Nanobody variants against an ABM domain-containing protein

The target is an ABM domain-containing protein, or possibly one domain of it. The nanobody's site on it spans helices and neighbouring strands. Every structure and every effect on binding described here is computed, not measured.

Target sequence: MSVMVIACYRPKPGKDAELLALMKTHLPTLRAEGLVGEGPALCGRAGDGTFVEVFAWKSQEAIDAAHENPAVQEMWGAYAEVCDYVTIGDLAEAKQMFSPFTPVDLS

Starting nanobody: EVQLVESGGGLVQPGRSLTLSCAASGFDFSDLYMGWYRQAPGKQRELVAAIRGGSTPKADSVKGRFTISRDNAKNSIYLQMNSLRPEDTALYYCAASESFSGPMRYWGQGTQVTVSS

Here is the predicted structure of the unmutated complex.
């Protein structure tokens, strides 16, 4: 059963462009490894500059496999150099019933 | 602030055993997903063993030689490594996250394990 997630990436100072470049490769990398379906991610930006990405893993088994996958681990390692992972609950927008984010084009 | 501190690494002969420890602080330990990862020289970091969900003391064995365990009273996880081989030589990291559904959020500095005669 697929697992939908909301991933929140707060860029480190001066790293917005590097993070955005990495985000453009995120789903393509996961798809090439067979971990997500063909659907696109939705991406937005919070008022504090945090990027929000909504996508779905194919399954719990795909999530497990991602943690053992060298290409995925390398990609996530690159993210750790340019952002901090935060939760949706850390964002002010999460207090609104319909959390509003400015759209971000990952194409 | 979340901190993870690994210990127990060292130089050990092939066929011997070693126990790694990871002490966690700065958050509610019982709700964390935790695991051990390793990175050998020139290789990508890889998962060794993980404990998912609550505070169950279940062992997750990779290849039947390594066993992970959890002690919530000490805010710690352990990796029992038996029948060590030279290819197990690596820097071993403890990692934790509130969620398994993405990358691990918190990382320790690592403890070196070297298996050599």
């Amino acid at each position: 059963m697929s697992v939908m997630v909301i991933a929140c990436y707060r860029p480190k100072p001066g790293k917005d462009a590097e993070l955005l470049a990495l985000m453009k490769t995120h789903l393509p990398t996961l798809r090439a490894e067979g971990l997500v379906g063909e659907g696109p991610a939705l991406c937005g930006r919070a008022g504090d500059g945090t990027f929000v990405e909504v996508f779905a893993w194919k399954s719990q088994e795909a999530i497990d496999a991602a943690h053992e996958n060298p290409a995925v681990q390398e990609m996530w390692g690159a993210y750790a150099e340019v952002c901090d992972y935060v939760t949706i609950g850390d964002l002010a927008e999460a207090k609104q019933m319909f959390s509003p984010f400015t759209p971000v084009d990952l194409s | 602030e979340v901190q993870l501190v690994e210990s127990g690494g060292g130089l050990v002969q092939p066929g011997r055993s070693l126990t790694l420890s990871c002490a966690a602080s700065g958050f509610d330990f019982s709700d964390l997903y935790m695991g051990w990862y390793r990175q050998a020289p020139g290789k990508q970091r890889e998962l060794v063993a993980a404990i998912r969900g609550g505070s169950t003391p279940k062992a997750d064995s990779v290849k039947g030689r390594f066993t992970i365990s959890r002690d919530n009273a000490k805010n710690s996880i352990y990796l029992q490594m038996n029948s060590l081989r030279p290819e197990d030589t690596a820097l071993y990291y403890c990692a934790a996250s509130e969620s398994f559904s993405g990358p691990m959020r918190y990382w320790g500095q690592g403890t070196q394990v070297t298996v050599s005669s």

Residues are numbered sequentially along each chain, not by an antibody scheme. At the start, the binder's CDR3 loop meets target W57 and Y85 in the strands and D64, H67 and W76 in the helices, while CDR2 and the framework add further contacts. Each mutant is made from, and compared with, the working design, meaning the best one so far.

1. P103H replaces a CDR3 proline that rests against the rings of target W76 and Y85. The edit is predicted to diminish binding and is not kept. The mutant cannot be placed reliably on the target, so its contacts are unknown, but a polar imidazole may suit this aromatic surface less well than proline does.

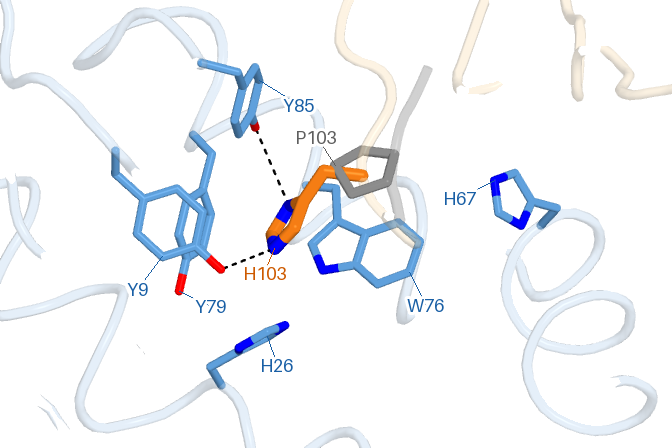
P103H, with the old side chain in gray, the new one in orange and target residues, including H67, W76 and Y85, in blue. The close-ups each come from a single predicted structure, whose polar contacts are dashed; the text counts only contacts that most of the models share.

2. P103N puts a small amide in place of the same proline beside target W76 and Y85. Predicted binding is much weaker, and the proline stays. No dependable complex emerges; asparagine presumably gives up both a nonpolar surface and proline's restraint on the loop backbone.

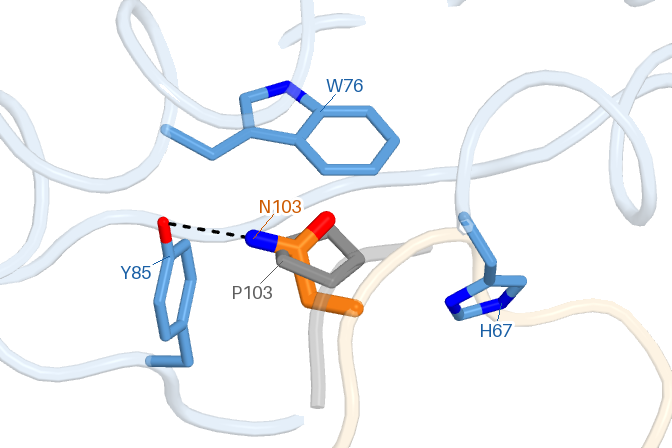
P103N beside target H67, W76 and Y85.

3. R105W changes a CDR3 arginine that lies against target Y85 and hydrogen-bonds to its backbone. This mutant is expected to be a weaker binder and is set aside. Its position on the target is uncertain, though the rigid indole may be too bulky for a space that a flexible arginine can adapt to.

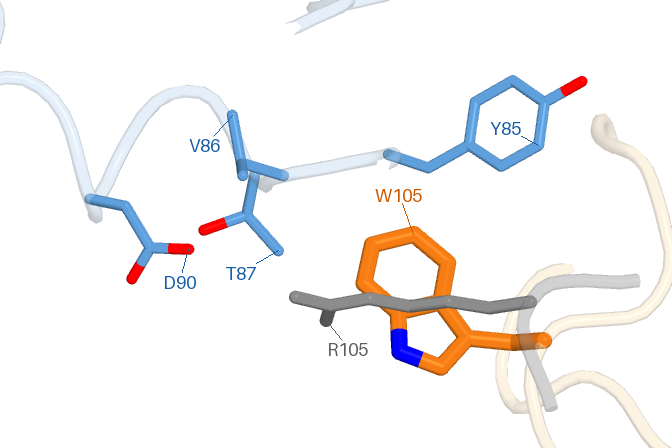
R105W near target Y85, V86, T87 and D90.

4. G102A+R105T alters the CDR3 glycine whose backbone hydrogen-bonds to target H67, along with the arginine at target Y85. The result is a large predicted loss, and neither edit is kept. There is no reliable structure to inspect. An added methyl could crowd the loop at binder position 102, but the two effects cannot be separated.

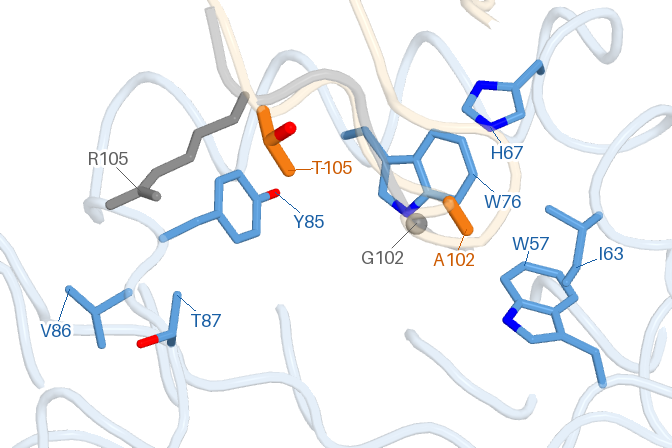
G102A+R105T among target residues including H67, W76 and Y85.

5. R52L+P103Q replaces the CDR2 arginine that forms a salt bridge with target D64 and the proline that contacts target W76 and Y85. The pair is expected to hurt binding greatly and is dropped. The binding mode is unresolved. Leucine cannot pair with a carboxylate and glutamine lacks proline's ring, so either edit could be responsible.

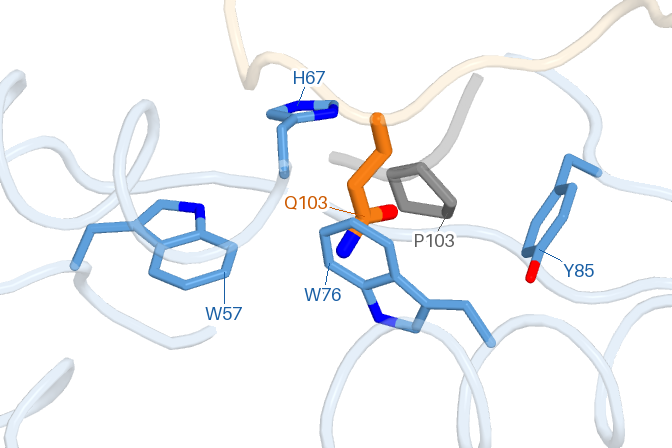
P103Q, laid onto the working design's pose, with target W57, H67, W76 and Y85.

6. P103F sets an aromatic side chain where the proline meets target W76 and Y85. It is predicted to diminish binding sharply, leaving the working design unchanged. No contacts can be assigned with confidence. Aromatic neighbours apparently do not guarantee room for another aromatic ring, and the loop may also depend on proline for its shape.

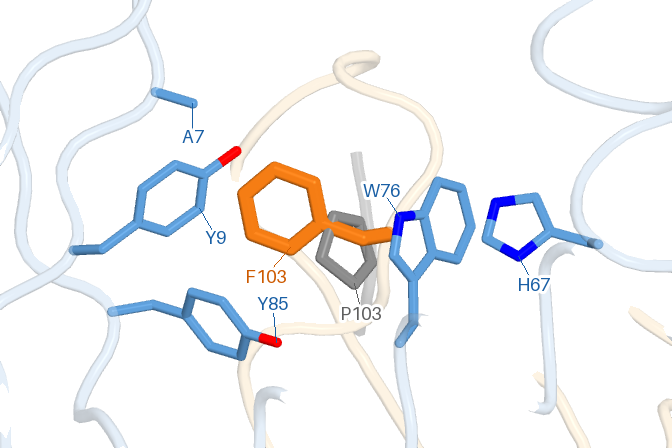
P103F with target A7, Y9, H67, W76 and Y85.

7. D28T+F100Y+S101W combines one CDR1 edit with two in CDR3. Binder D28 has no stable target contact, F100 lies against target D64 and H67 with a backbone hydrogen bond to the latter, and S101 makes a backbone hydrogen bond to target W57. The combination is predicted to boost binding and becomes the working design. T28 still has no lasting partner, and Y100 repeats the phenylalanine's contacts. W101 keeps the backbone bond and adds packing against target V3, V5, Q60 and I63. Covering this largely nonpolar patch is a plausible source of the gain, although no edit is isolated here.

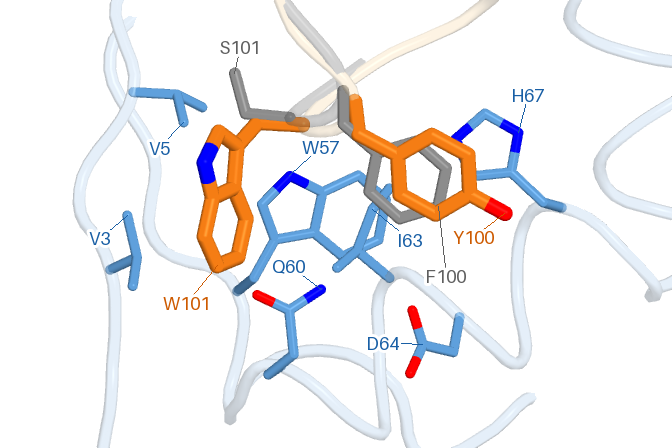
F100Y+S101W with target residues including V3, V5, W57, I63 and D64.

8. R105K exchanges one positive side chain for another at the position that hydrogen-bonds to the backbone of target Y85. Predicted binding is essentially unchanged, so the arginine remains. The lysine only grazes Y85. Elsewhere, binder Y100 loses its contacts with target D64 and H67, while binder Y33 settles against H67. These changes may offset each other, or the lost contacts may contribute little.

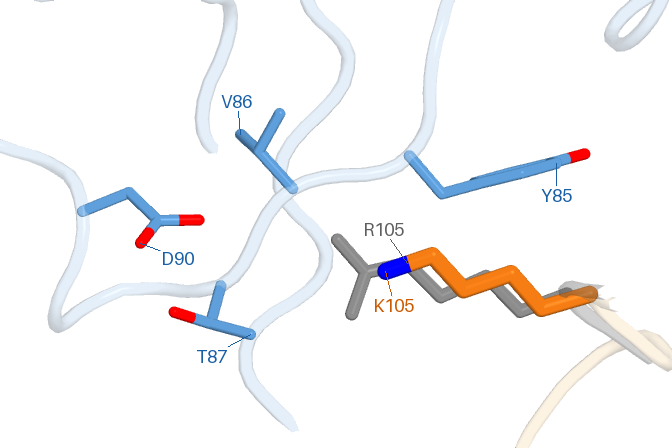
R105K near target Y85, V86, T87 and D90.

9. P103L substitutes a branched aliphatic chain for the proline on target W76 and Y85. The mutant is expected to be a far weaker binder and is discarded. It adopts no trustworthy pose. Since polar and nonpolar replacements both fare poorly, proline's compact shape and constrained backbone probably matter more than hydrophobicity alone.

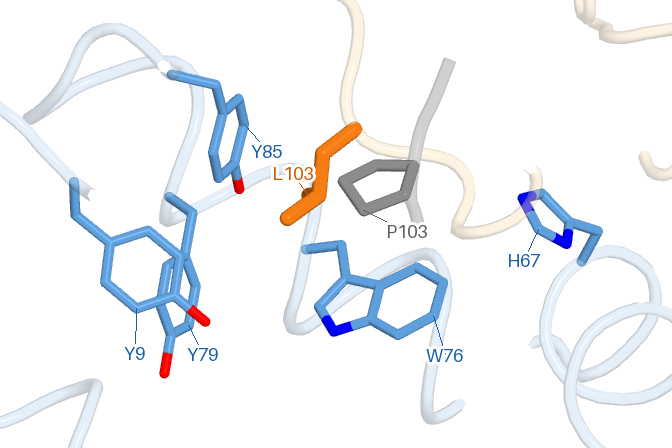
P103L with target Y9, H67, W76, Y79 and Y85.

10. W101S+G102P+P103V rewrites three consecutive CDR3 residues. The tryptophan covers target V3, V5, Q60 and I63 and bonds through its backbone to W57, the glycine bonds to H67, and the proline touches W76 and Y85. A large predicted loss follows, and the edits are not retained. The complex is too uncertain to interpret, but lost packing and a reshaped backbone could both contribute.

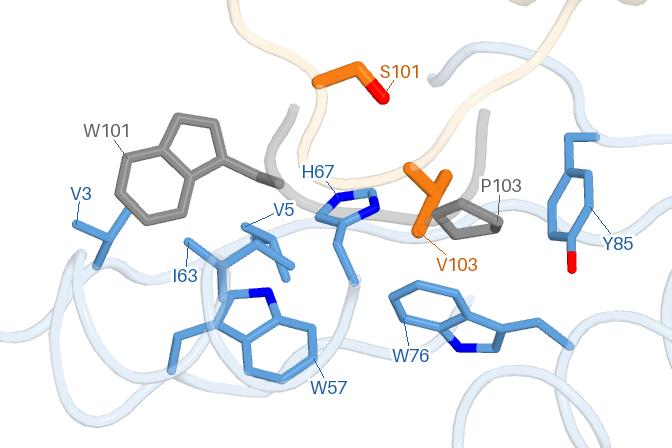
W101S+P103V, overlaid on the working design's pose, with target residues including V3, V5, W76 and Y85.

11. P57T+Y100F+M104Q changes binder P57 in CDR2, which brushes target E68; Y100, which contacts target D64 and H67; and M104, which just reaches H67. Predicted binding is much weaker, and the working design stands. No clear pose results, and the earlier contacts do not explain so large an effect. Phenylalanine previously makes the same contacts as tyrosine, which casts some suspicion on the other two edits.

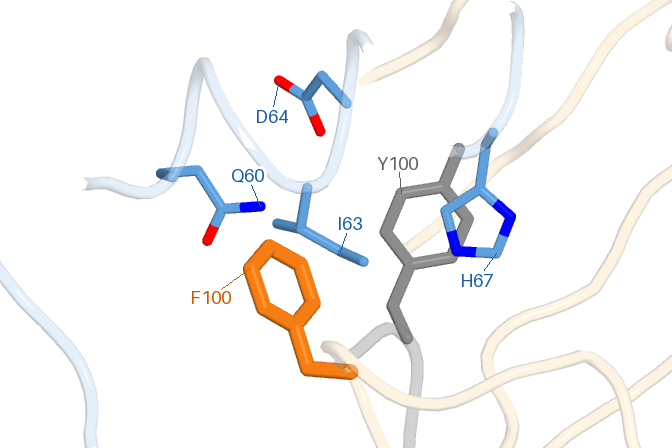
Y100F, placed on the working design's pose, with target Q60, I63, D64 and H67.

12. Y100R replaces the tyrosine that leans on target D64 and H67 and bonds to H67 through its backbone. The edit is expected to help binding and is carried forward. R100 trades those contacts for packing against target Q60 and a salt bridge with D64. A positive charge probably complements this acidic part of the helix better than a neutral ring does.

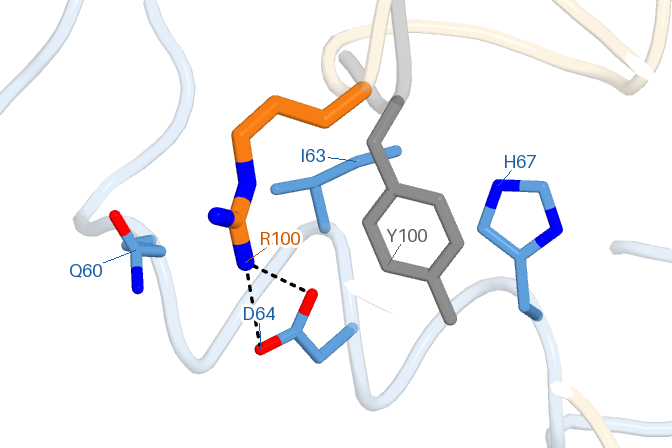
Y100R beside target Q60, I63, D64 and H67.

13. E98D+G102Y+R105G edits three CDR3 residues: a glutamate in marginal contact with target T87, the glycine bonded to target H67, and the arginine bonded to the backbone of target Y85. The set is predicted to diminish binding greatly and is rejected. New contacts cannot be established. Tyrosine may not fit the space glycine occupies, and a new glycine may loosen the loop, but no single cause is identified.

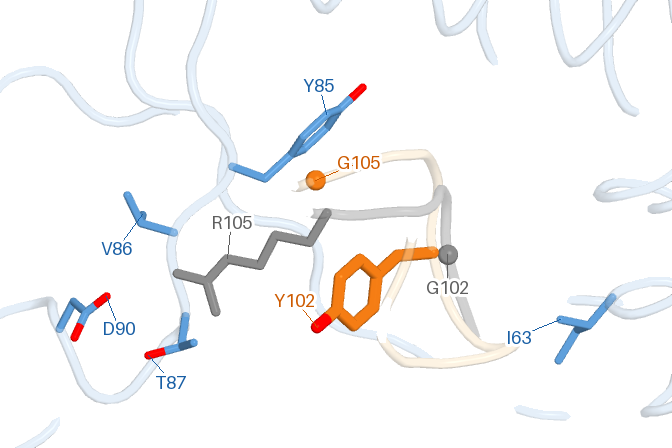
G102Y+R105G with target I63, Y85, V86, T87 and D90.

14. R105V puts a short, branched, nonpolar residue in place of the arginine that hydrogen-bonds to the backbone of target Y85. Predicted binding is much stronger, and this mutant becomes the working design. V105 nestles against Y85 and the nanobody shifts on the target. Binder Y33, in CDR1, gains hydrogen bonds to target Q60 and to both the side chain and backbone of D64. Meanwhile, binder Y37 loses its bond to target H67, and W101 leaves target V5. Valine may fit Y85 more closely than the longer arginine and lysine or the bulky tryptophan, allowing a pose that benefits a different loop.

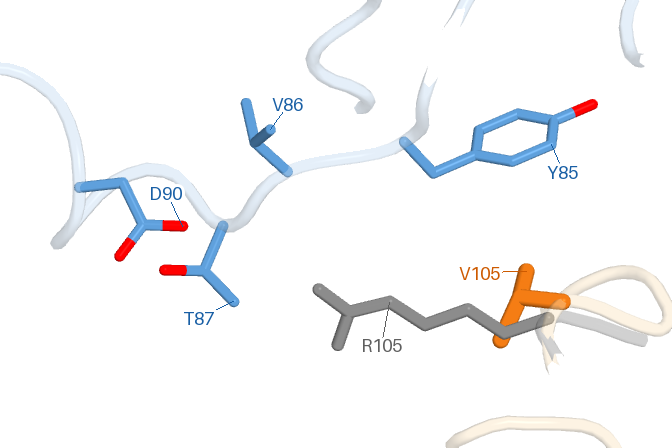
R105V near target Y85, V86, T87 and D90.

15. Y33R+P103W replaces the tyrosine that now bonds to target Q60 and D64 and lies against D64 and H67, together with the proline at target W76 and Y85. The pair is expected to hurt binding severely and is not adopted. The mutant has no well-defined placement. Earlier single edits make the loss of proline a likely contributor, so little can be concluded about Y33R.

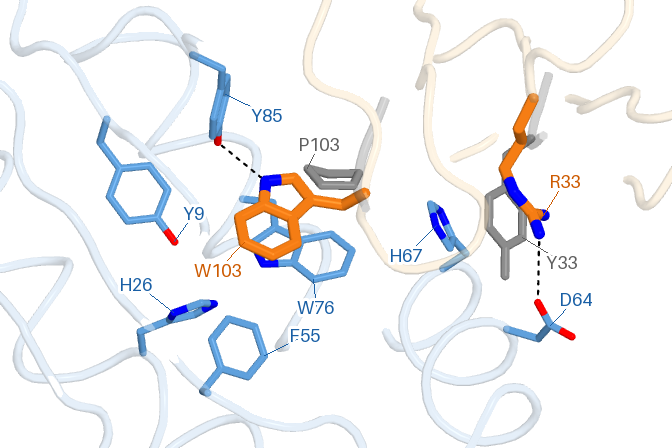
Y33R+P103W with target residues including D64, H67, W76 and Y85.

16. P57R+W101Y changes the CDR2 proline, now resting on target E68, and the tryptophan that contacts target V3 and Q60 and bonds through its backbone to W57. The outcome is a predicted gain, and both edits enter the working design. Binder R57 hydrogen-bonds to the backbone of target D64 and lies along H67 and E68. Y101 preserves the V3 contact and the W57 bond, and framework L47 regains contact with target E68. The arginine's longer reach along the helix may account for the gain, though neither edit is tested alone.

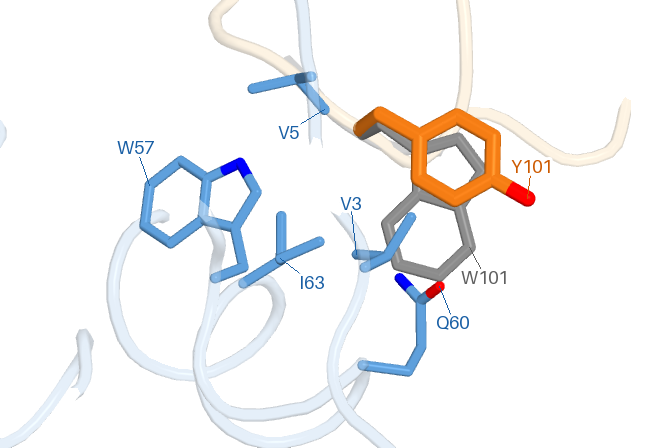
W101Y with target V3, V5, W57, Q60 and I63.

17. R52Y+Y101L replaces the arginine that touches target Q60 and pairs with D64, and the tyrosine that contacts target V3 and W57. This mutant is expected to be a much weaker binder and is not kept. Y52 finds no stable partner, whereas L101 retains the backbone bond to W57 and packs against target V3, V5 and I63. Binder Y33 loses its bonds to target Q60 and the D64 backbone, as well as its contact with I63. Salt bridges form from binder R57 to target E68 and from R100 to D64, and R100 gains a backbone bond to H67, but these apparently do not compensate. Removal of R52 and the disturbance of Y33 are the likelier causes, although the leucine cannot be ruled out.

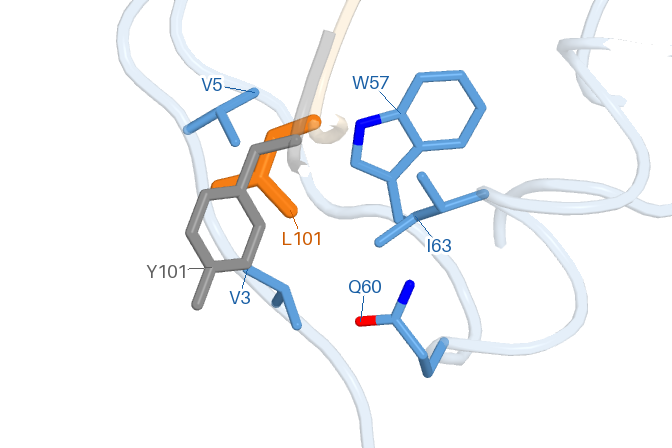
Y101L with target V3, V5, W57, Q60 and I63.

The best design overall is mutant 16, which carries D28T+P57R+F100R+S101Y+R105V relative to the start and is predicted to bind much more strongly.

Final nanobody: EVQLVESGGGLVQPGRSLTLSCAASGFTFSDLYMGWYRQAPGKQRELVAAIRGGSTRKADSVKGRFTISRDNAKNSIYLQMNSLRPEDTALYYCAASESRYGPMVYWGQGTQVTVSS

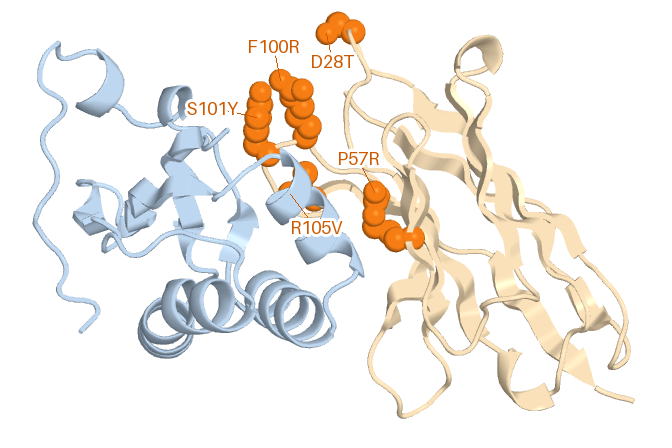
The final complex, with the target in pale blue, the binder in pale orange and side chains that differ from the start as orange spheres.

Along the target's helical stretch from Q60 to E68, the predictions favor hydrogen-bond donors and positive side chains. Binder R52 forms a salt bridge with target D64, Y33 bonds to Q60 and D64, and R57 reaches the D64 backbone while lying on H67 and E68. Arginine is also preferred to tyrosine at binder position 100, although in the final complex it contacts Q60 instead of D64. Binder M104, L47 and Y37 add contacts with target H67, E68 and Q73, respectively.

At the strands and the nearby aromatic surface, the predictions favor a closely fitted CDR3. Binder position 101 accommodates an aromatic residue over target V3 while its backbone bonds to W57. G102 bonds to target H67, P103 sits on W76 and Y85, and a compact nonpolar valine at 105 suits Y85. The predictions argue most clearly against replacing P103, and also against tryptophan at 105. Changing G102, R52 or Y33 looks risky as well, but that evidence comes only from combined edits.